Substitutions in a minibinder against an oomycete SnoaL-like protein

The target is a SnoaL-like domain-containing protein from Oomycota.

Target sequence: MADVAAIINLVNKFALSYSLEDGDKSVKTLLSLFTEDASFFEELVGGNCTGKSEIEAALQELVQLKFLADTRHLPSGHVVELLDAENASVSSHTTVFWKCAPVMVVTWTDVVVKRDGQWKFQKRAADAVQKNLEIIGEMQLRGKKQYAHKDEA

Starting minibinder: SEEAETESALYVLLTAIFKGDGDLEDAAEKYGPKWDSFSDEQKKRIIKEARKLAKKIEKKVDE

In silico complex, binder last:
């Protein structure tokens, strides 16, 4: 029971940080949720990342996109399967909102491991199973315009 | 399915267009093995669809 709650909390910590709105702080928080040799797959990061160095580089690239700061990631429907005392799998959905509009639904498939009393992602893979490409494109285009003027200064 | 894979490719290509990447085929190749599974004709068609969708979105945003 305590392990299931802790694993759900791990998934929630990721979702709360994945807007990347705090830049480097968000990246540090997200990295702390992974094992050193973890794999991470998300379509925007260009495929599969292996190890914290690759995950960090991908997350820093996403920080530069800027439009994610206005997103909120709402996980739900968690199914946790405890394989043993230190290994589990988790499946869940995340609904992604941009400025209160739903823009995609992501299915996350995770392998989690307990290290030094803490659950961490050993594998975390996204499948954006439902996308509103017109709203996603609007989000991306408006984000670029907003931050382009800031960077010129 | 082919429909789902096409949608994922459009998502990656649309992102590359609005990011300002000049070589869409190069950006799509970084998407990985699902892009490689398309024929040359399918790839050309998907790139054309992505550009068309981007123009539609740009027009909508300018309204």

All structures and binding effects here are computed estimates, unconfirmed by experiment.

Val12Glu/Lys56Met/Glu58Leu in the binder is predicted to strongly destabilize binding. In the starting design, Val12 in helix 1 grazes target Glu43, while in helix 3 Lys56 forms a salt bridge with target Glu134 and Glu58 rests against target Leu141. The variant has no reliable pose, but losing the bridge and placing an acid beside Glu43 are plausible costs.

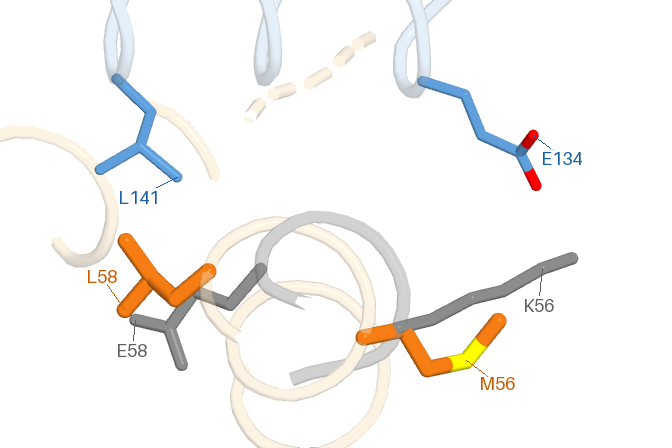
Lys56Met and Glu58Leu laid onto the earlier pose near target Glu134 and Leu141, with old side chains gray, new ones orange and target residues blue. Here and below, any dashes link polar atoms that lie close in one sampled model; the text follows the consensus of the predictions, so the two can differ.

For Glu7Gln/Phe18Pro/Leu53Met, the prediction is worse binding. Binder Glu7 pairs with target Lys131, and Leu53 touches target Leu133. Phe18 covers target Gly137, Gln140 and Leu141 and makes a backbone hydrogen bond to Lys144. The variant's placement is uncertain, although proline could distort helix 1.

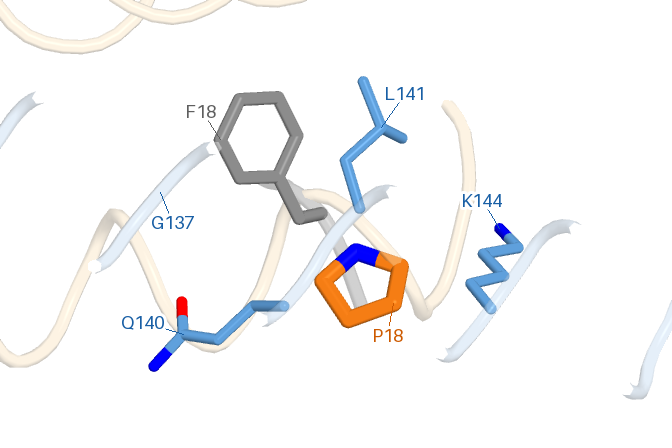
Phe18Pro with target Gly137, Gln140, Leu141 and Lys144.

Glu7Asp/Leu10Phe/Lys56Gln makes predicted binding weaker. It shortens the acid facing target Lys131, enlarges the side chain against Leu133 and removes the charge paired with Glu134. No dependable pose emerges, and the effects cannot be separated.

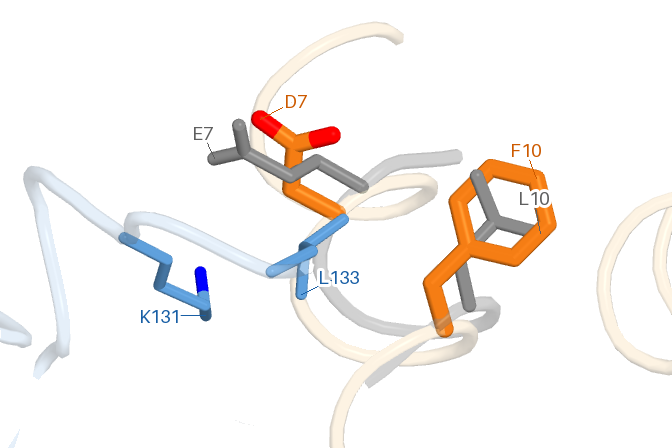
Glu7Asp and Leu10Phe with target Lys131 and Leu133.

The Lys30Met variant is expected to bind about as well as the starting design, which remains the incumbent. Both side chains only brush target Gly46 from helix 2, suggesting that this charge contributes little.

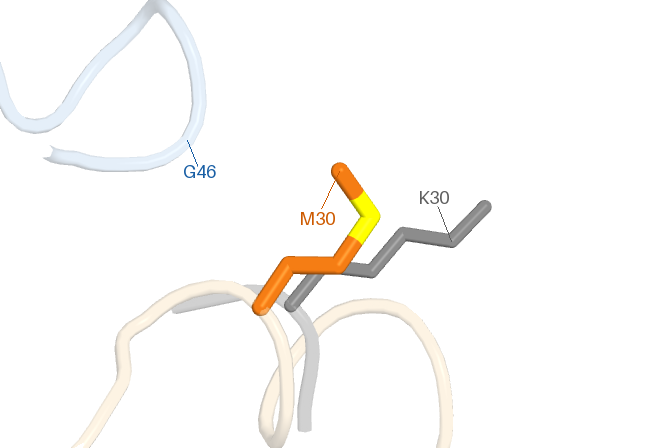
Lys30Met with target Gly46.

Glu7Ser/Val12Ile is predicted to stabilize binding and becomes the incumbent. Ser7 replaces the salt bridge to target Lys131 with a hydrogen bond, while Ile12, like valine, just reaches target Glu43. The bridge appears dispensable, but neither substitution can be credited alone.

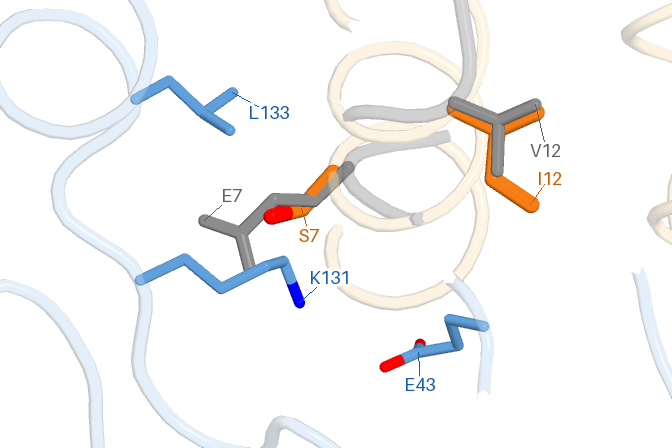
Glu7Ser and Val12Ile with target Glu43, Lys131 and Leu133.

The computed result for Tyr11Asp/Leu14Ser is much worse binding, with no trustworthy pose. In helix 1, Tyr11 lies across target Glu43, Leu44, Met104, Lys131, Leu133 and Ile136, and Leu14 covers Gly137. Short polar replacements probably leave this largely nonpolar surface unfilled.

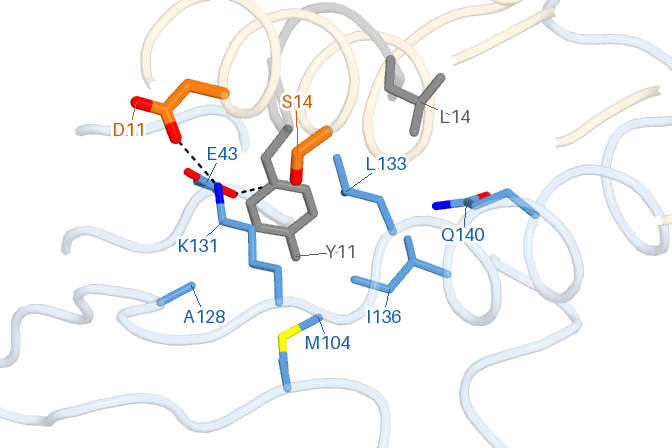
Tyr11Asp and Leu14Ser with target Glu43, Met104, Ala128, Lys131, Leu133, Ile136 and Gln140.

Ser8Tyr makes modelled binding far weaker. The incumbent's serine sits in helix 1 at the edge of target Glu43 and Lys131. The variant cannot be placed with confidence, possibly because there is no room for a ring.

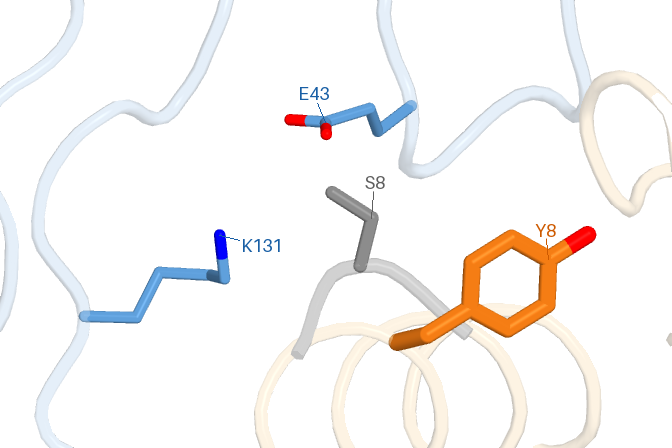
Ser8Tyr laid onto the earlier pose near target Glu43 and Lys131.

The Phe18Asp/Lys60Ser variant is expected to bind far worse. It puts a charge where Phe18 meets target Gly137 and Leu141, and removes the Lys60 salt bridge from helix 3 to target Glu138. Either could be costly, and no convincing pose is available to distinguish them.

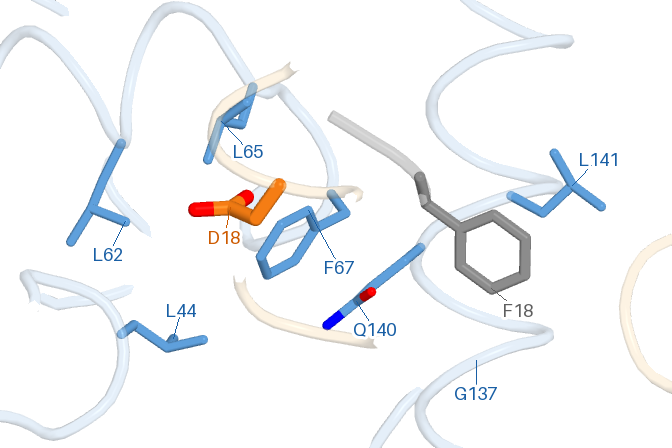
Phe18Asp laid onto the earlier pose near target Leu44, Leu62, Leu65, Phe67, Gly137, Gln140 and Leu141.

Phe18Ala/Leu53Arg/Ile57His is strongly destabilizing for predicted binding. Ala18 keeps the backbone bond to target Lys144 but touches Gln140 in place of Gly137 and Leu141. Arg53 retains target Leu133 and loses Glu134, while His57 adds Leu141 to isoleucine's contacts with Glu134, Gly137 and Glu138. Binder Tyr11 also loses Leu133. Reduced nonpolar coverage of this target helix may explain the decline.

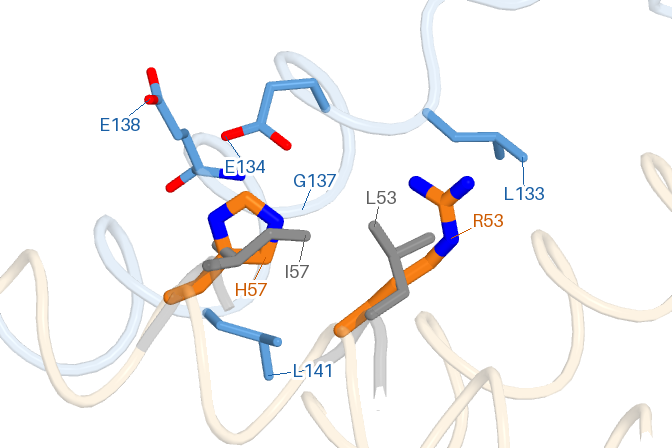
Ile57His and Leu53Arg with target Leu133, Glu134, Gly137, Glu138 and Leu141.

For Phe18Ile/Gly32Ala/Ile57Val, the prediction is better binding, and all are carried forward. Ile18 adds target Gln140 to phenylalanine's contacts, and Val57 adds Leu141 to isoleucine's. Loop position 32 makes no lasting target contact with either residue, although neighboring Tyr31 now meets target Gly46. Smaller side chains that remain hydrophobic may seat the binder better around Gly137, which has no side chain.

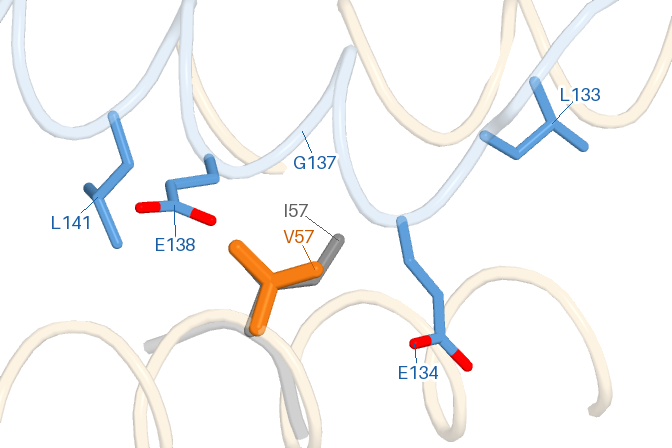
Ile57Val with target Leu133, Glu134, Gly137, Glu138 and Leu141.

Ser7Tyr/Asp62Lys makes computed binding much weaker. Tyr7 exchanges the hydrogen bond to target Lys131 for contact with Leu133. Near the end of helix 3, Lys62 loses aspartate's salt bridge to target Lys145 and may repel it. Binder Val57 also leaves Leu141.

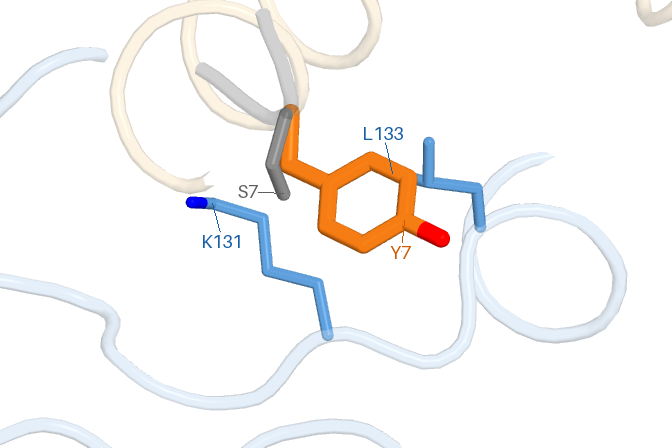
Ser7Tyr with target Lys131 and Leu133.

The Leu53Phe variant is expected to bind far worse. Phenylalanine retains target Leu133, but both it and binder Val57 lose Glu134. The rigid ring may hold helix 3 away from the target.

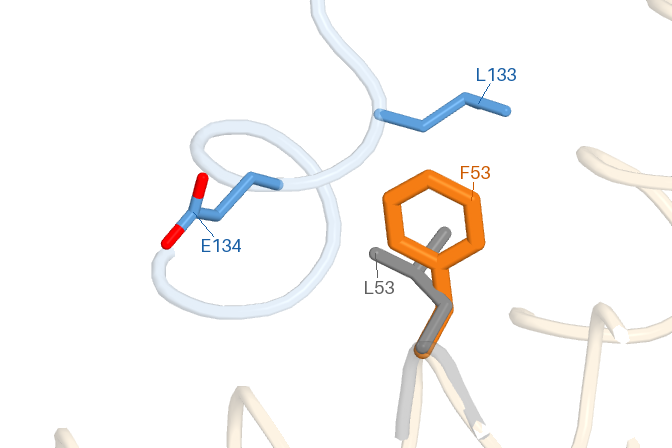
Leu53Phe with target Leu133 and Glu134.

Val61Leu is predicted to be neutral for binding and is not kept. Leucine preserves the helix 3 contacts with target Glu138, Leu141 and Arg142 but loses Lys145. Helix 1 gains target Ala128 and Phe67 while giving up contacts with Leu44, Gly137 and Gln140, perhaps an even exchange.

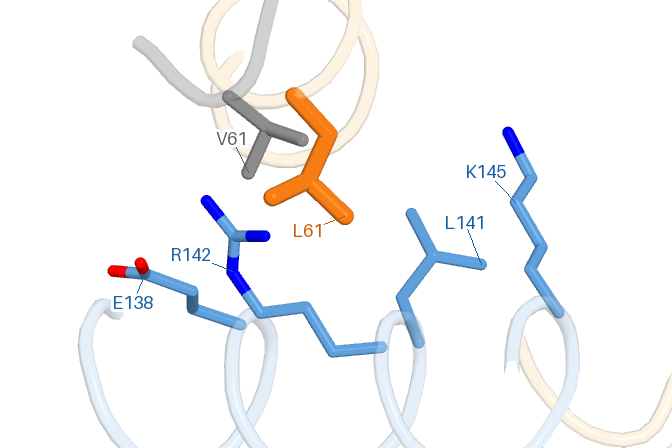
Val61Leu with target Glu138, Leu141, Arg142 and Lys145.

The computed result for Tyr11Lys/Lys60Arg is much worse binding. Lys11 keeps target Leu44, Lys131 and Leu133 but loses Glu43, Met104 and Ile136, while Arg60 moves its salt bridge from target Glu138 to Glu134. A thin, charged chain probably replaces the tyrosine ring poorly, although the arginine may also contribute.

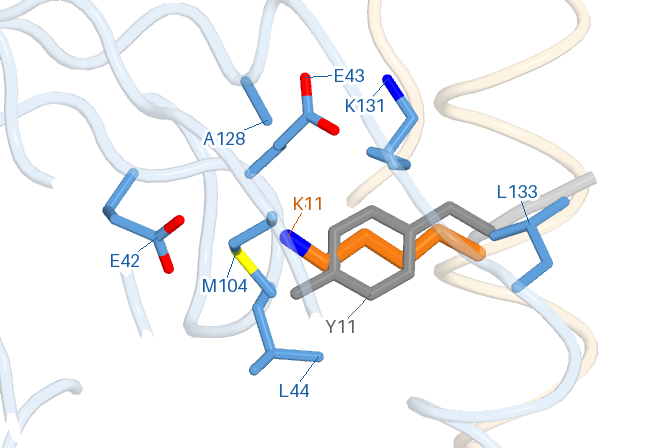
Tyr11Lys with target Glu42, Glu43, Leu44, Met104, Ala128, Lys131 and Leu133.

Ile12Met/Val61Leu makes predicted binding weaker. Met12 still touches target Glu43, Leu61 again loses target Lys145, and the Asp62 salt bridge to that lysine disappears. Since Val61Leu alone is neutral, the cost appears to come from methionine or the combination.

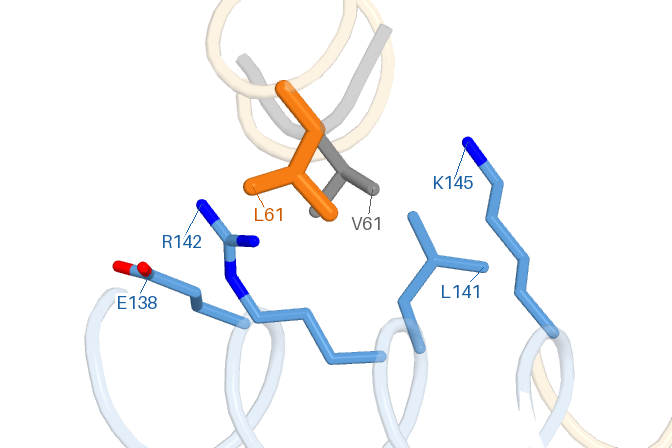
Val61Leu with target Glu138, Leu141, Arg142 and Lys145.

The Leu10Phe variant is expected to bind worse. Both residues contact target Leu133 from helix 1, but binder Val57 loses Glu134. As with Leu53Phe, a ring beside Leu133 may disturb the seating of helix 3.

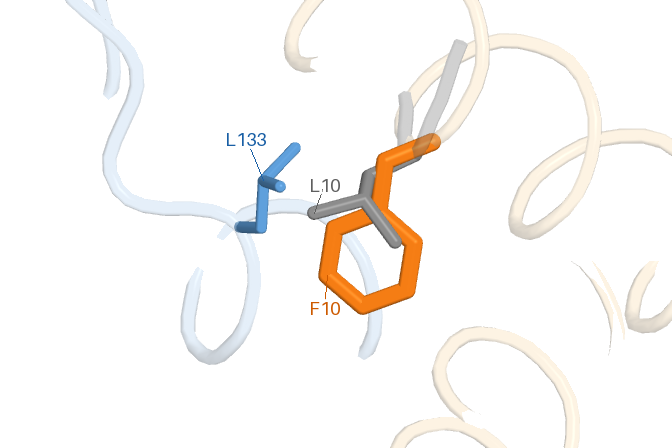
Leu10Phe with target Leu133.

Gly22Glu is predicted to stabilize binding and joins the incumbent. Neither residue at this loop position makes steady target contact. Binder Thr15 and Ile18 gain target Phe67, Tyr11 exchanges Leu44 for Ala128, and Leu14 loses Gly137. Similar shifts accompany the neutral Val61Leu, so the contacts do not explain the gain.

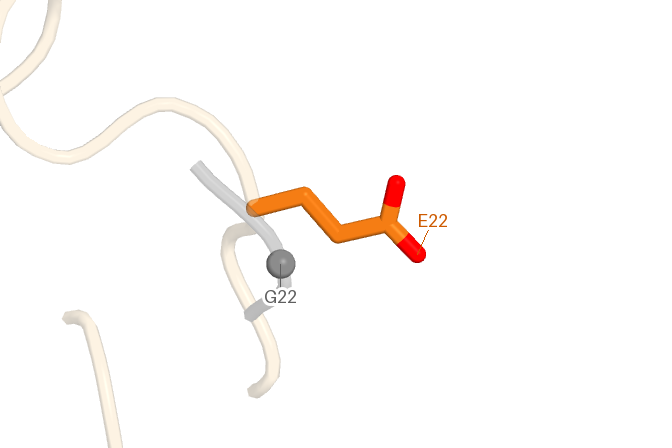
Gly22Glu, with no target residue close enough to be drawn.

For Ser7Ala/Lys19Val/Tyr31Phe, the prediction is much worse binding. Ala7 cannot keep the hydrogen bond to target Lys131. Val19 retains target Phe67 but loses lysine's salt bridge to Glu61, contact with Leu65 and backbone bond to Lys144. Phe31 keeps target Gly46 but loses Gly47. Each substitution removes a polar group, and the losses may add up.

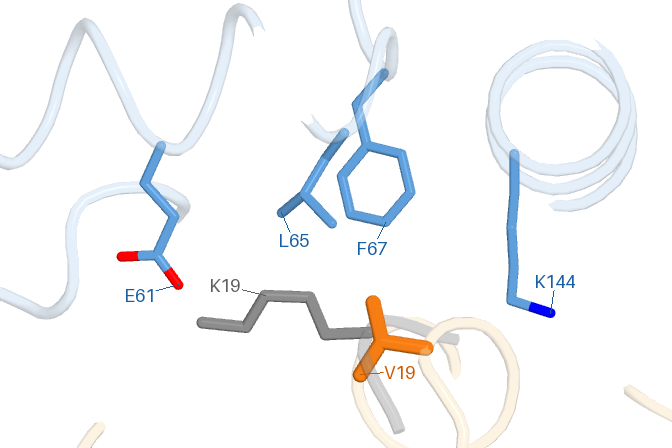
Lys19Val with target Glu61, Leu65, Phe67 and Lys144.

Ile18Phe/Val57Ile makes modelled binding far weaker. Phe18 loses target Phe67 and Gln140, Ile57 loses Leu141, and binder Thr15 also leaves Phe67. Because this reversion retains Ala32, it supports the smaller pair at 18 and 57 as a source of the earlier gain, without separating their effects.

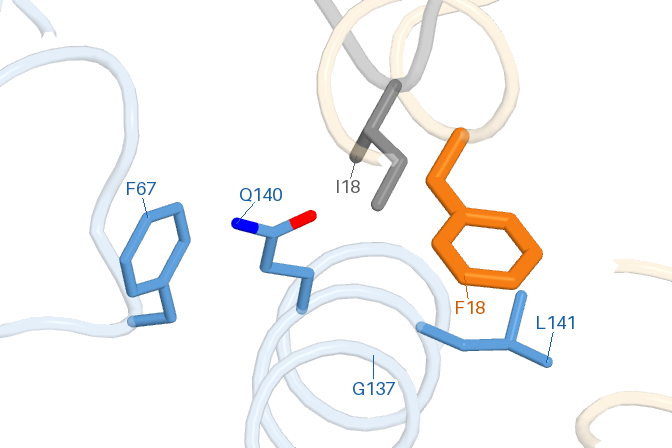
Ile18Phe with target Phe67, Gly137, Gln140 and Leu141.

The best design carries Glu7Ser/Val12Ile/Phe18Ile/Gly22Glu/Gly32Ala/Ile57Val. It has a confidently modelled interface and is predicted to bind far better than the starting design.

Final sequence: SEEAETSSALYILLTAIIKGDEDLEDAAEKYAPKWDSFSDEQKKRIIKEARKLAKKVEKKVDE

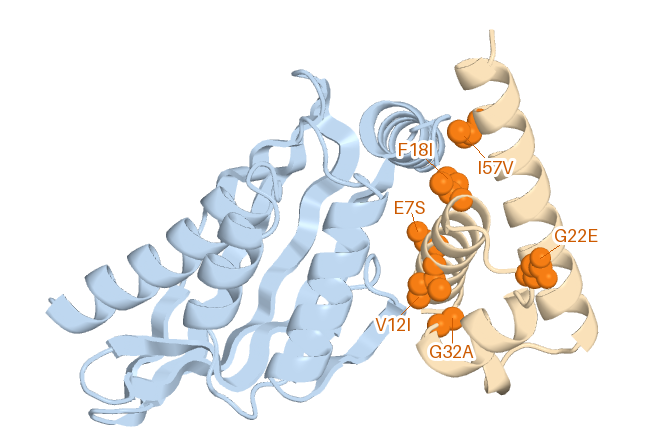
The final complex, with the target pale blue, the binder pale orange and side chains that differ from the start as orange spheres.

The predictions favor a binder whose helices 1 and 3 fit closely against the target helix around Leu133, Gly137 and Leu141. That fit uses medium-sized aliphatic side chains: Leu10, Leu14, Ile18, Leu53, Val57 and valine or leucine at 61. Tyr11 supplies the broad aromatic contact between target Glu43 and Ile136, with isoleucine beside it at 12. Small serines suit positions 7 and 8, near target Lys131 and Glu43, and Thr15 hydrogen-bonds to Gln140.

Around this core, the favored design pairs binder Lys19, Lys56, Lys60 and Asp62 with target Glu61, Glu134, Glu138 and Lys145, respectively, although none of these bridges is tested alone. Glutamate at loop position 22 is also favored, apparently indirectly. The predictions argue most directly against aromatic rings at 8, 10 and 53. Combined substitutions also caution against charges at 11 or 18, the larger Phe18/Ile57 pair and removal of the surrounding salt bridges.